Researcher: The target is a STAS domain-containing protein from Desulfobacterales.

Its sequence: MNIREIDSGLILTLPPECTIAKAEADTDRIRAMISGDIKQIELRTEAVKEMDTAYLQMLLSLKTTAERKGIPFPVSGVSAEIKRVCELYGVEIQCKEMNNVKNNHDR

The starting minibinder: MDKYKKEALAIAYFIVKNPGKPPEEIAEKAEKEAKKSYLKNGLSKEQTDILVNFIKEAVERIKKNPPESEESKKYYYGYYFID

Folding the sequences together gives this model.
Amino acid sequence: MNIREIDSGLILTLPPECTIAKAEADTDRIRAMISGDIKQIELRTEAVKEMDTAYLQMLLSLKTTAERKGIPFPVSGVSAEIKRVCELYGVEIQCKEMNNVKNNHDR
Amino acid sequence: MDKYKKEALAIAYFIVKNPGKPPEEIAEKAEKEAKKSYLKNGLSKEQTDILVNFIKEAVERIKKNPPESEESKKYYYGYYFID
Repeated sequence: MNIREIDSGLILTLPPECTIAKAEADTDRIRAMISGDIKQIELRTEAVKEMDTAYLQMLLSLKTTAERKGIPFPVSGVSAEIKRVCELYGVEIQCKEMNNVKNNHDR
Repeated sequence: MDKYKKEALAIAYFIVKNPGKPPEEIAEKAEKEAKKSYLKNGLSKEQTDILVNFIKEAVERIKKNPPESEESKKYYYGYYFID
């Protein structure tokens, strides 16, 4: 995972292979960087060609943590591989406000 | 192997935690994905079968005694839990 810090925000660019081989190290790096001063976490996922369950669990935990702390968590470019894995578990990594694809509710 | 056992426990918790789909539907697919991942990472067929069985057993334990406190939940997520 590539991590850039810009103006109190993080930009996380996922590599083509997001698997258990990287999940532990990437978790540790994110933990070190989200300790209170981060105002936004942008997740860039377009390059992802392979994702396993371990890495998905880490991303879902990151999403939940950002939501709990009130940190915006925009996700750009959800690849077909990520959609496949998310569909298996019935989960989403995208922010509902960012991805209002079928948001045609009359409410 | 320790990281794979920790992941297997987290997978089992995730199967039970996701109320959007029945665990039976999710468990089979999750086990197939885990099996593929274990074999790709060089685990033997025997090691993979042990881990898949561990997932099945852990799912049943979690269903019977779901964790309620944040500390109990961290036991299952601890490795990949960011908060």

Modeller: All structures and binding effects here are model predictions, so experiments might show something different.

Researcher: What do I26V, Y80F and F81T do to the starting binder?

Modeller: The modelled interaction gets much stronger, and this candidate becomes the current lead. In the binder's tail loop, Phe80 keeps the tyrosine's contacts with target Ala23, Glu24, Ala54 and Met58 and adds Ile20. Dropping the hydroxyl may suit that mostly nonpolar patch. Thr81 retains a backbone hydrogen bond to target Arg31 and adds a hydrogen bond to Gln57, while Val26 in helix 2 still rests against target Tyr89. No single mutation can take the credit.

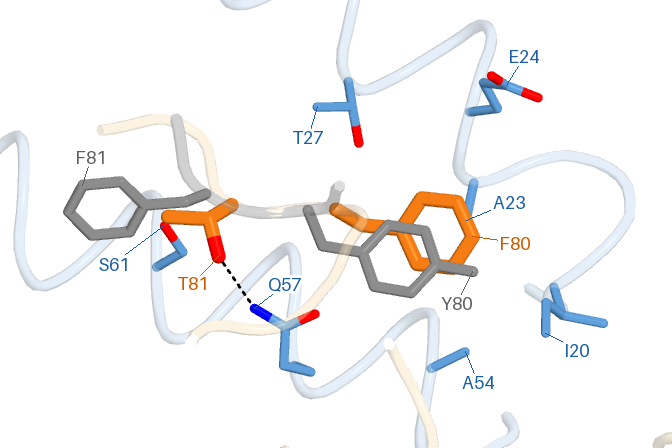
Y80F and F81T near target Ile20, Ala54 and Gln57, with old side chains gray, new ones orange and target residues blue. Dashes in these pictures mark polar contacts in a single prediction; the description keeps to bonds found in a majority of the models.

Researcher: What about I15K with K40E?

Modeller: This candidate ranks far lower, and the model cannot place it with confidence. Binder Ile15 only grazes target Tyr89 in the current lead, but Lys40 in helix 2 forms a salt bridge with target Glu50. Reversing that charge could cause repulsion, though the explanation is uncertain without a reliable structure.

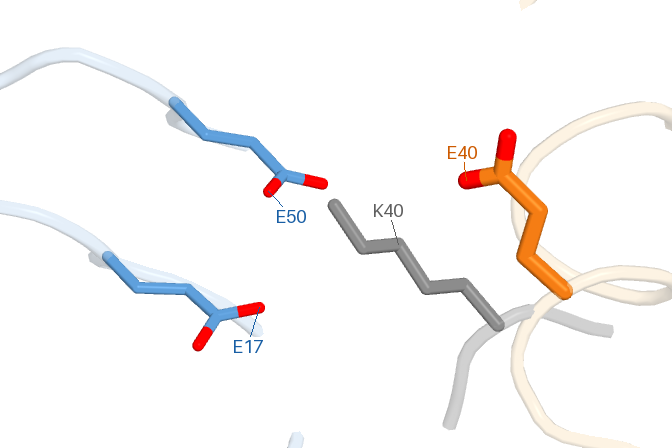
K40E with target Glu17 and Glu50.

Researcher: How do E7W, A10E and E33M fare?

Modeller: They make the binder less likely to bind, by the model. In helix 1, Trp7 spreads over target Ile20, Asp52, Thr53 and Ala54, and Glu10 leans on Gln57, which the alanine hardly reaches. In helix 2, Met33 trades a salt bridge with target Arg84 for contact with Val85. Binder Thr81 also loses its bond to Gln57. The added packing may not repay those polar losses.

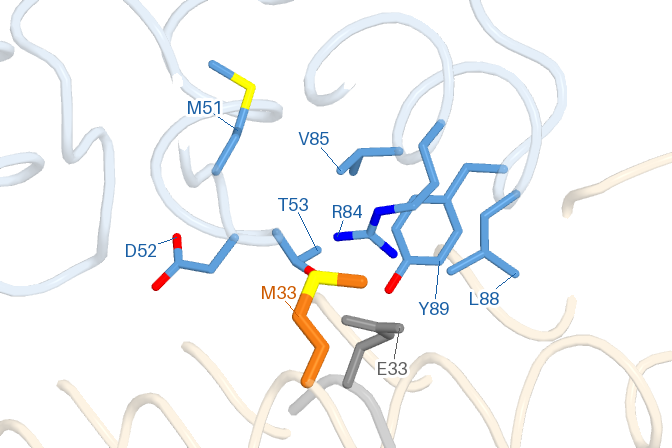
E33M near target Arg84, Val85 and Leu88.

Researcher: And G20P with N41L?

Modeller: That pair is far inferior by the score. Binder loop position 20 has no stable target contact as either residue, although proline restricts a backbone that glycine leaves flexible. Asn41 in helix 2 sits against target Ile20, whereas Leu41 only skims Ile20 and Ala21. Hydrogen bonds from binder Ser37 to target Asp52 and from Thr81 to Gln57 also disappear. A greasier side chain does not guarantee closer packing.

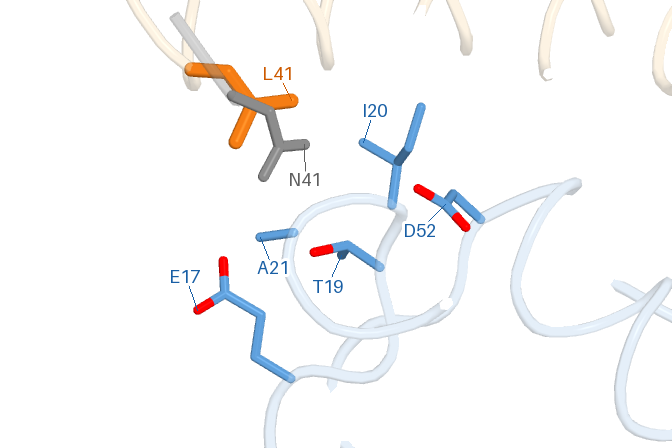
N41L beside target Ile20, Ala21 and Asp52.

Researcher: What happens with V59I and T81K?

Modeller: The modelled interaction gets much weaker. Binder position 59, in helix 3, stays off the interface. Lys81 preserves the backbone bond to target Arg31 but lacks the threonine's bond to Gln57, and binder Lys3 loses its salt bridge with target Glu24. Those losses could matter, as could extra bulk within the binder at 59.

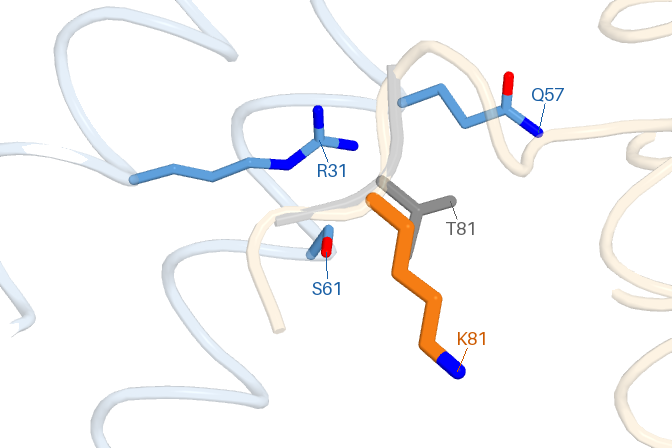
T81K with target Arg31, Gln57 and Ser61.

Researcher: What comes of F14I and Y79D?

Modeller: The candidate ranks much lower, and the binder shifts on the target. Phe14 in helix 1 lies against target Gln57, Leu60 and Tyr89, while Ile14 meets Tyr89 and Val91. In the tail, Tyr79 contacts target Glu24 and hydrogen bonds to it and Arg31, but Asp79 makes only glancing contacts. A short acid seems a poor partner for Glu24, though either mutation could drive the shift.

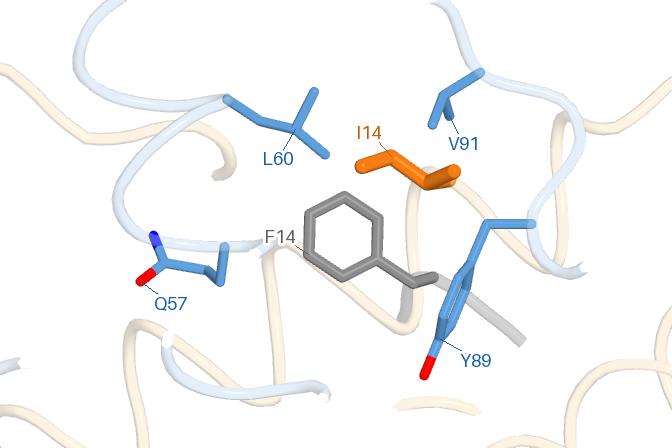
F14I among target Gln57, Leu60, Tyr89 and Val91.

Researcher: Suppose the mutations are Y4W, Y79R and F80L.

Modeller: By the model, that binder is far less likely to bind. Trp4 in helix 1 loses the tyrosine's contact with target Ile20. Arg79 forms a salt bridge with target Glu24, but Leu80 keeps only Ala23 and Ala54 from the patch under the phenylalanine. The new charge pair apparently cannot offset the thinner packing around Ile20.

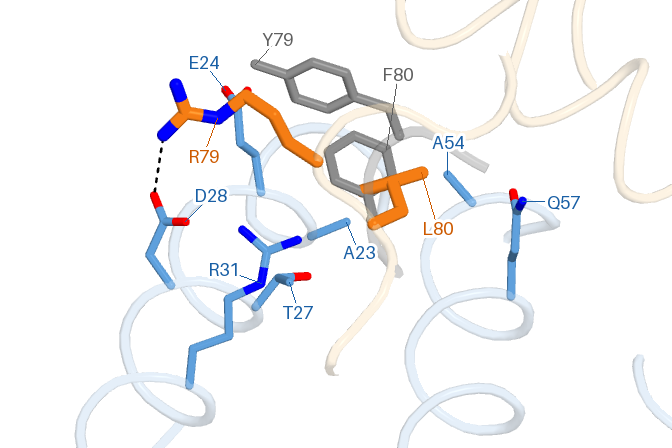
F80L and Y79R near target Ala23, Glu24 and Ala54.

Researcher: How about N18W with V26I?

Modeller: It falls far below the current lead in the ranking. Binder Asn18, in the loop after helix 1, hydrogen bonds to the backbone of target Leu88 and nestles against Tyr89. Trp18 loses that bond and merely brushes Thr64, Tyr89 and Val91. Ile26 touches Tyr89 just as valine does, so I suspect the loss of the small polar side chain.

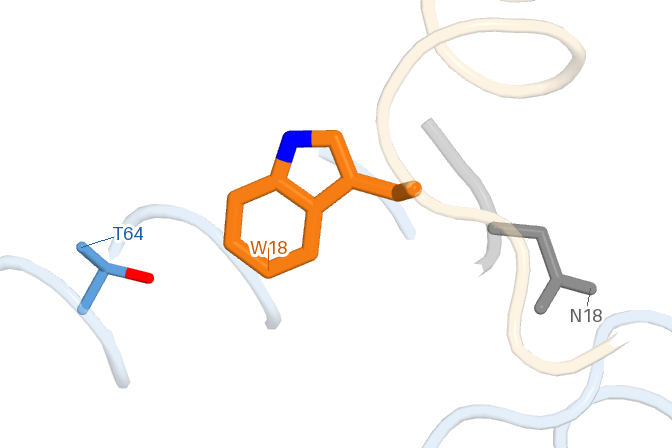
N18W near target Thr64, with the old binder laid onto the new pose.

Researcher: What do F14L and I15V give?

Modeller: A stronger modelled interaction, so both carry forward in the current lead. Leu14 keeps target Leu60 and Tyr89 while giving up Gln57, which suggests that a smaller hydrophobic residue is enough here. Val15, like isoleucine, scarcely reaches Tyr89. Binder Lys3 and Glu7 gain contact with target Ile20, but Lys3 loses its salt bridge and Glu7 approaches the like-charged Asp52. These mixed changes do not clearly explain the gain.

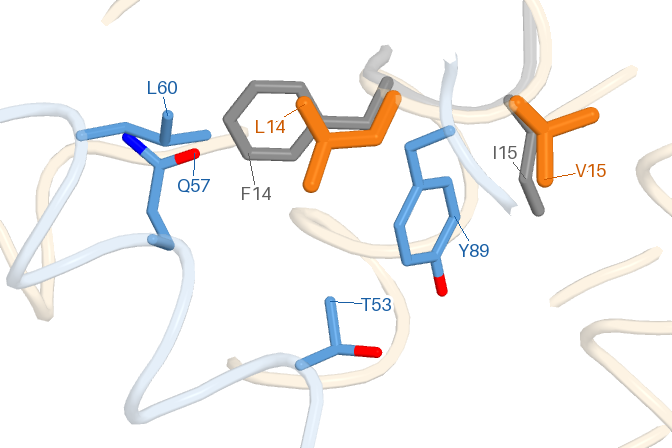
F14L and I15V near target Gln57, Leu60 and Tyr89.

Researcher: And S72E together with T81K?

Modeller: This candidate is superior by the score and takes over as the current lead. Glu72 in binder helix 4 stays clear of the target, as serine does. Lys81 keeps the backbone bond to target Arg31, despite lying near the positive Arg68. Binder Lys6 gains a salt bridge with target Glu24, and Gly78 a backbone bond to Arg31, which may account for the improvement. Unlike in the earlier T81K candidate, the threonine being replaced has no Gln57 bond to lose. The effect of lysine evidently depends on context or on the accompanying mutation.

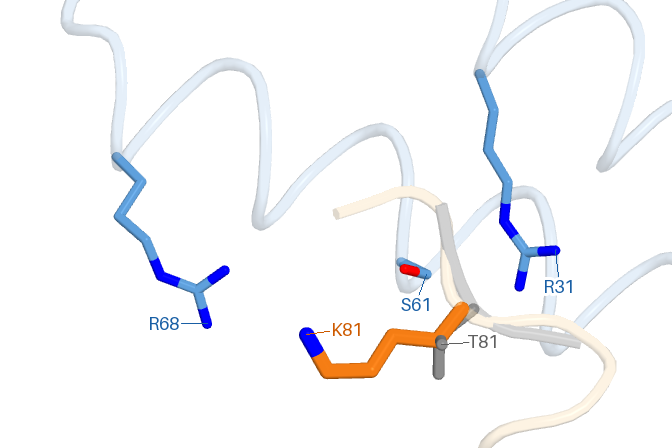
T81K with target Arg31, Ser61 and Arg68.

Researcher: What is the effect of K6L, L14F and D83N?

Modeller: The modelled interaction weakens sharply. Leu6 in helix 1 loses touch with target Glu24, and Asn83 at the binder's end gives up a salt bridge with target Arg68 and close contact with Thr65. Phe14 regains target Gln57. Since earlier leads carry that phenylalanine, the lost charge pairs are the likelier cause of so large a drop.

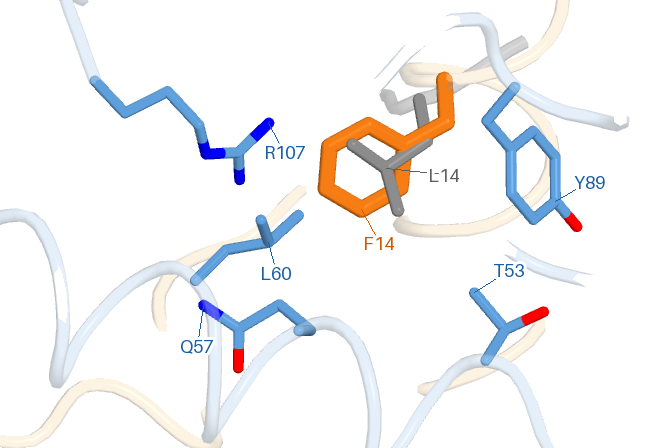
L14F near target Gln57, Leu60 and Tyr89.

Researcher: Where do I11R, K29V and K81E land?

Modeller: Far lower in the ranking. Arg11 in helix 1 still meets target Thr53, and Val29 in helix 2 still meets Leu88. Glu81 keeps the Arg31 backbone bond and swaps an unfavorable approach to target Arg68 for a salt bridge with Arg107. These local contacts do not explain the drop, although binder Lys6 does lose its pairing with target Glu24.

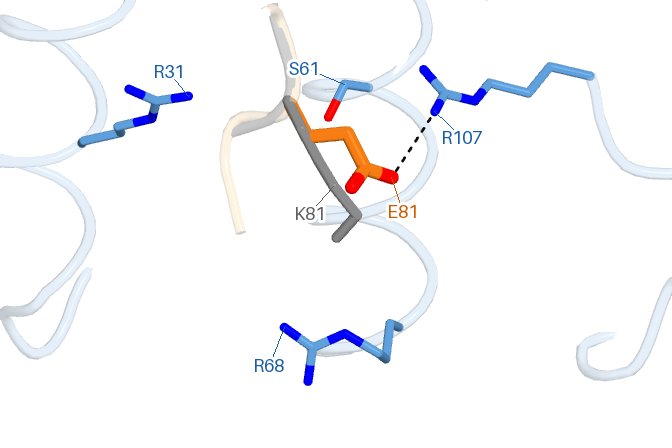
K81E with target Arg31, Arg68 and Arg107.

Researcher: What about S69T and F80L?

Modeller: The result is markedly inferior by the score. Binder loop position 69 makes no lasting target contact before or after. Leu80 holds target Ala23, Ala54, Gln57 and Met58 but lets go of Ile20 and Glu24. Binder Tyr4 and Lys6 also lose packing against Ile20 and Glu24, respectively, so the ring may help seat helix 1.

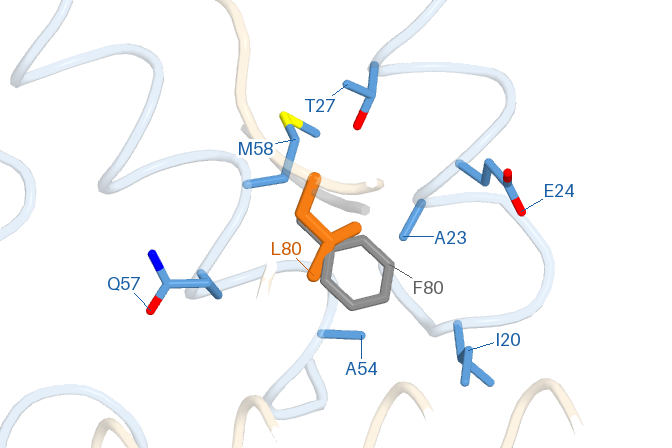
F80L near target Ile20, Glu24 and Met58.

Researcher: And F80L paired with K40V?

Modeller: That binder is much less likely to bind, by the model. Leu80 again falls short of target Ile20 and Glu24, and uncharged Val40 cannot keep the lysine's salt bridge with target Glu50. Either loss could contribute.

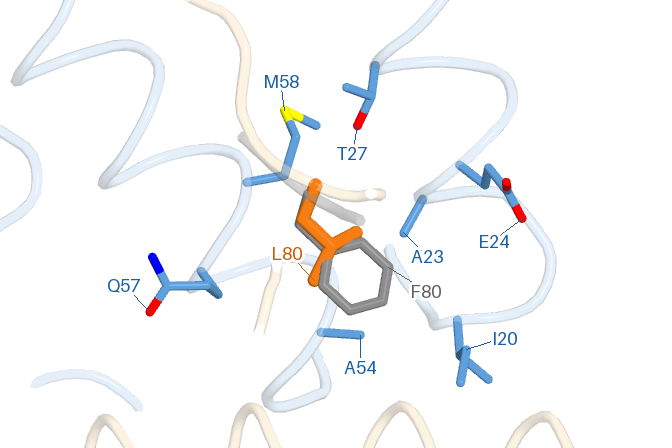
F80L with target Ile20, Ala23 and Glu24.

Researcher: How does A58G with F80L compare?

Modeller: It ranks much lower than the current lead. Binder position 58 is off the interface, though glycine could loosen helix 3. Leu80 misses the same target residues. F80L never appears alone, but large drops with different partners suggest that this patch needs the broad aromatic ring.

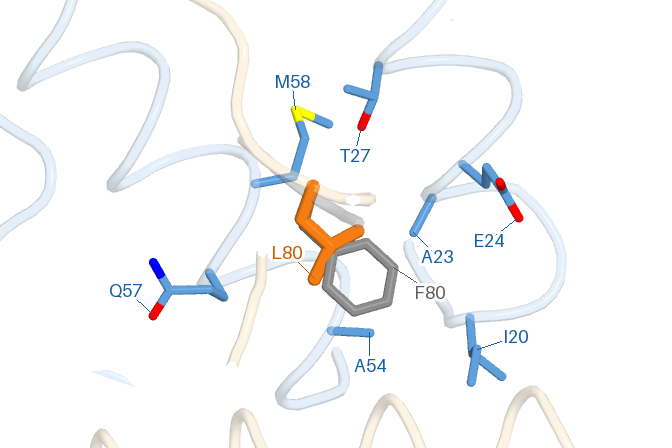
F80L near target Ile20, Ala54 and Gln57.

Researcher: What do Y4Q and V26D do?

Modeller: The candidate is far inferior by the score, with no trustworthy binding arrangement. In the current lead, Tyr4 lies against target Ile20 and Val26 against target Tyr89. A polar amide and an acid would plausibly suit those hydrophobic contacts poorly, but their new positions are uncertain.

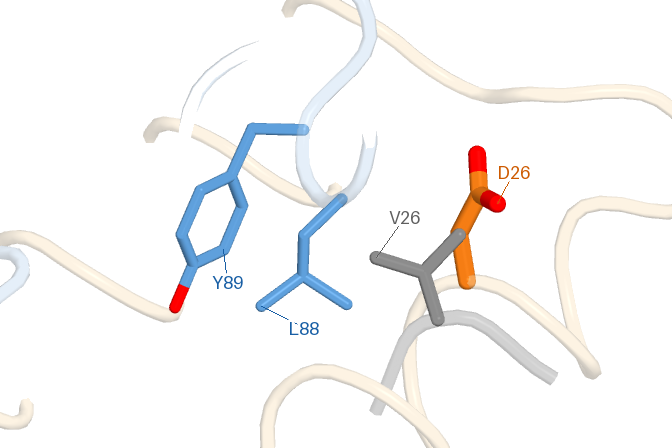
V26D with target Leu88 and Tyr89.

Researcher: Which design comes out best, and what does this target want from a binder?

Modeller: The best carries F14L, I15V, I26V, S72E, Y80F and F81K. It ranks far above the start, with a confidently predicted interface.

Its sequence: MDKYKKEALAIAYLVVKNPGKPPEEVAEKAEKEAKKSYLKNGLSKEQTDILVNFIKEAVERIKKNPPESEEEKKYYYGYFKID

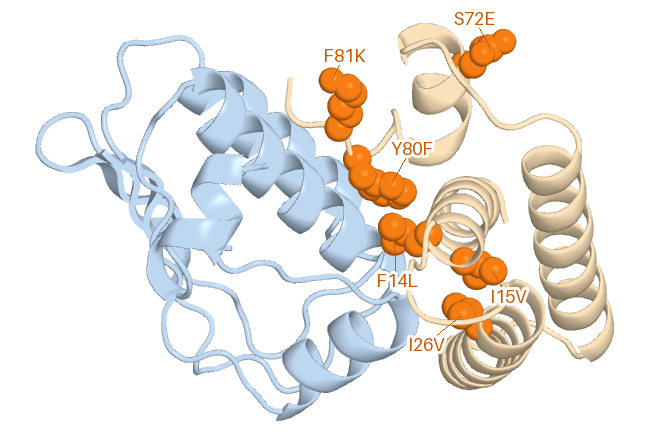
The final complex, with the target pale blue, the binder pale orange and side chains that differ from the start as orange spheres.

Modeller: The predictions favor hydrophobic cover on two parts of the target. On one, binder Phe80 spans target Ile20, Ala23, Glu24, Ala54, Gln57 and Met58, with Tyr4 also on Ile20 and Ile82 nearby against target Ile30, Ile34 and Leu62. On the other, binder Leu14, Val26 and Ala30 surround target Tyr89, while the small amide of Asn18 bonds to the backbone of target Leu88.

They also favor complementary charges: binder Lys6 with target Glu24, Lys40 with Glu50, Glu33 with Arg84, and Asp83 with Arg68. Binder position 81 bonds to target Arg31 through its backbone, and the preferred side chain there depends on context.

The predictions argue against leucine at binder position 80, tryptophan at 18, an acid at 26, replacing Tyr4, and neutralizing or reversing those paired charges. Since every candidate combines mutations, these preferences remain inferences.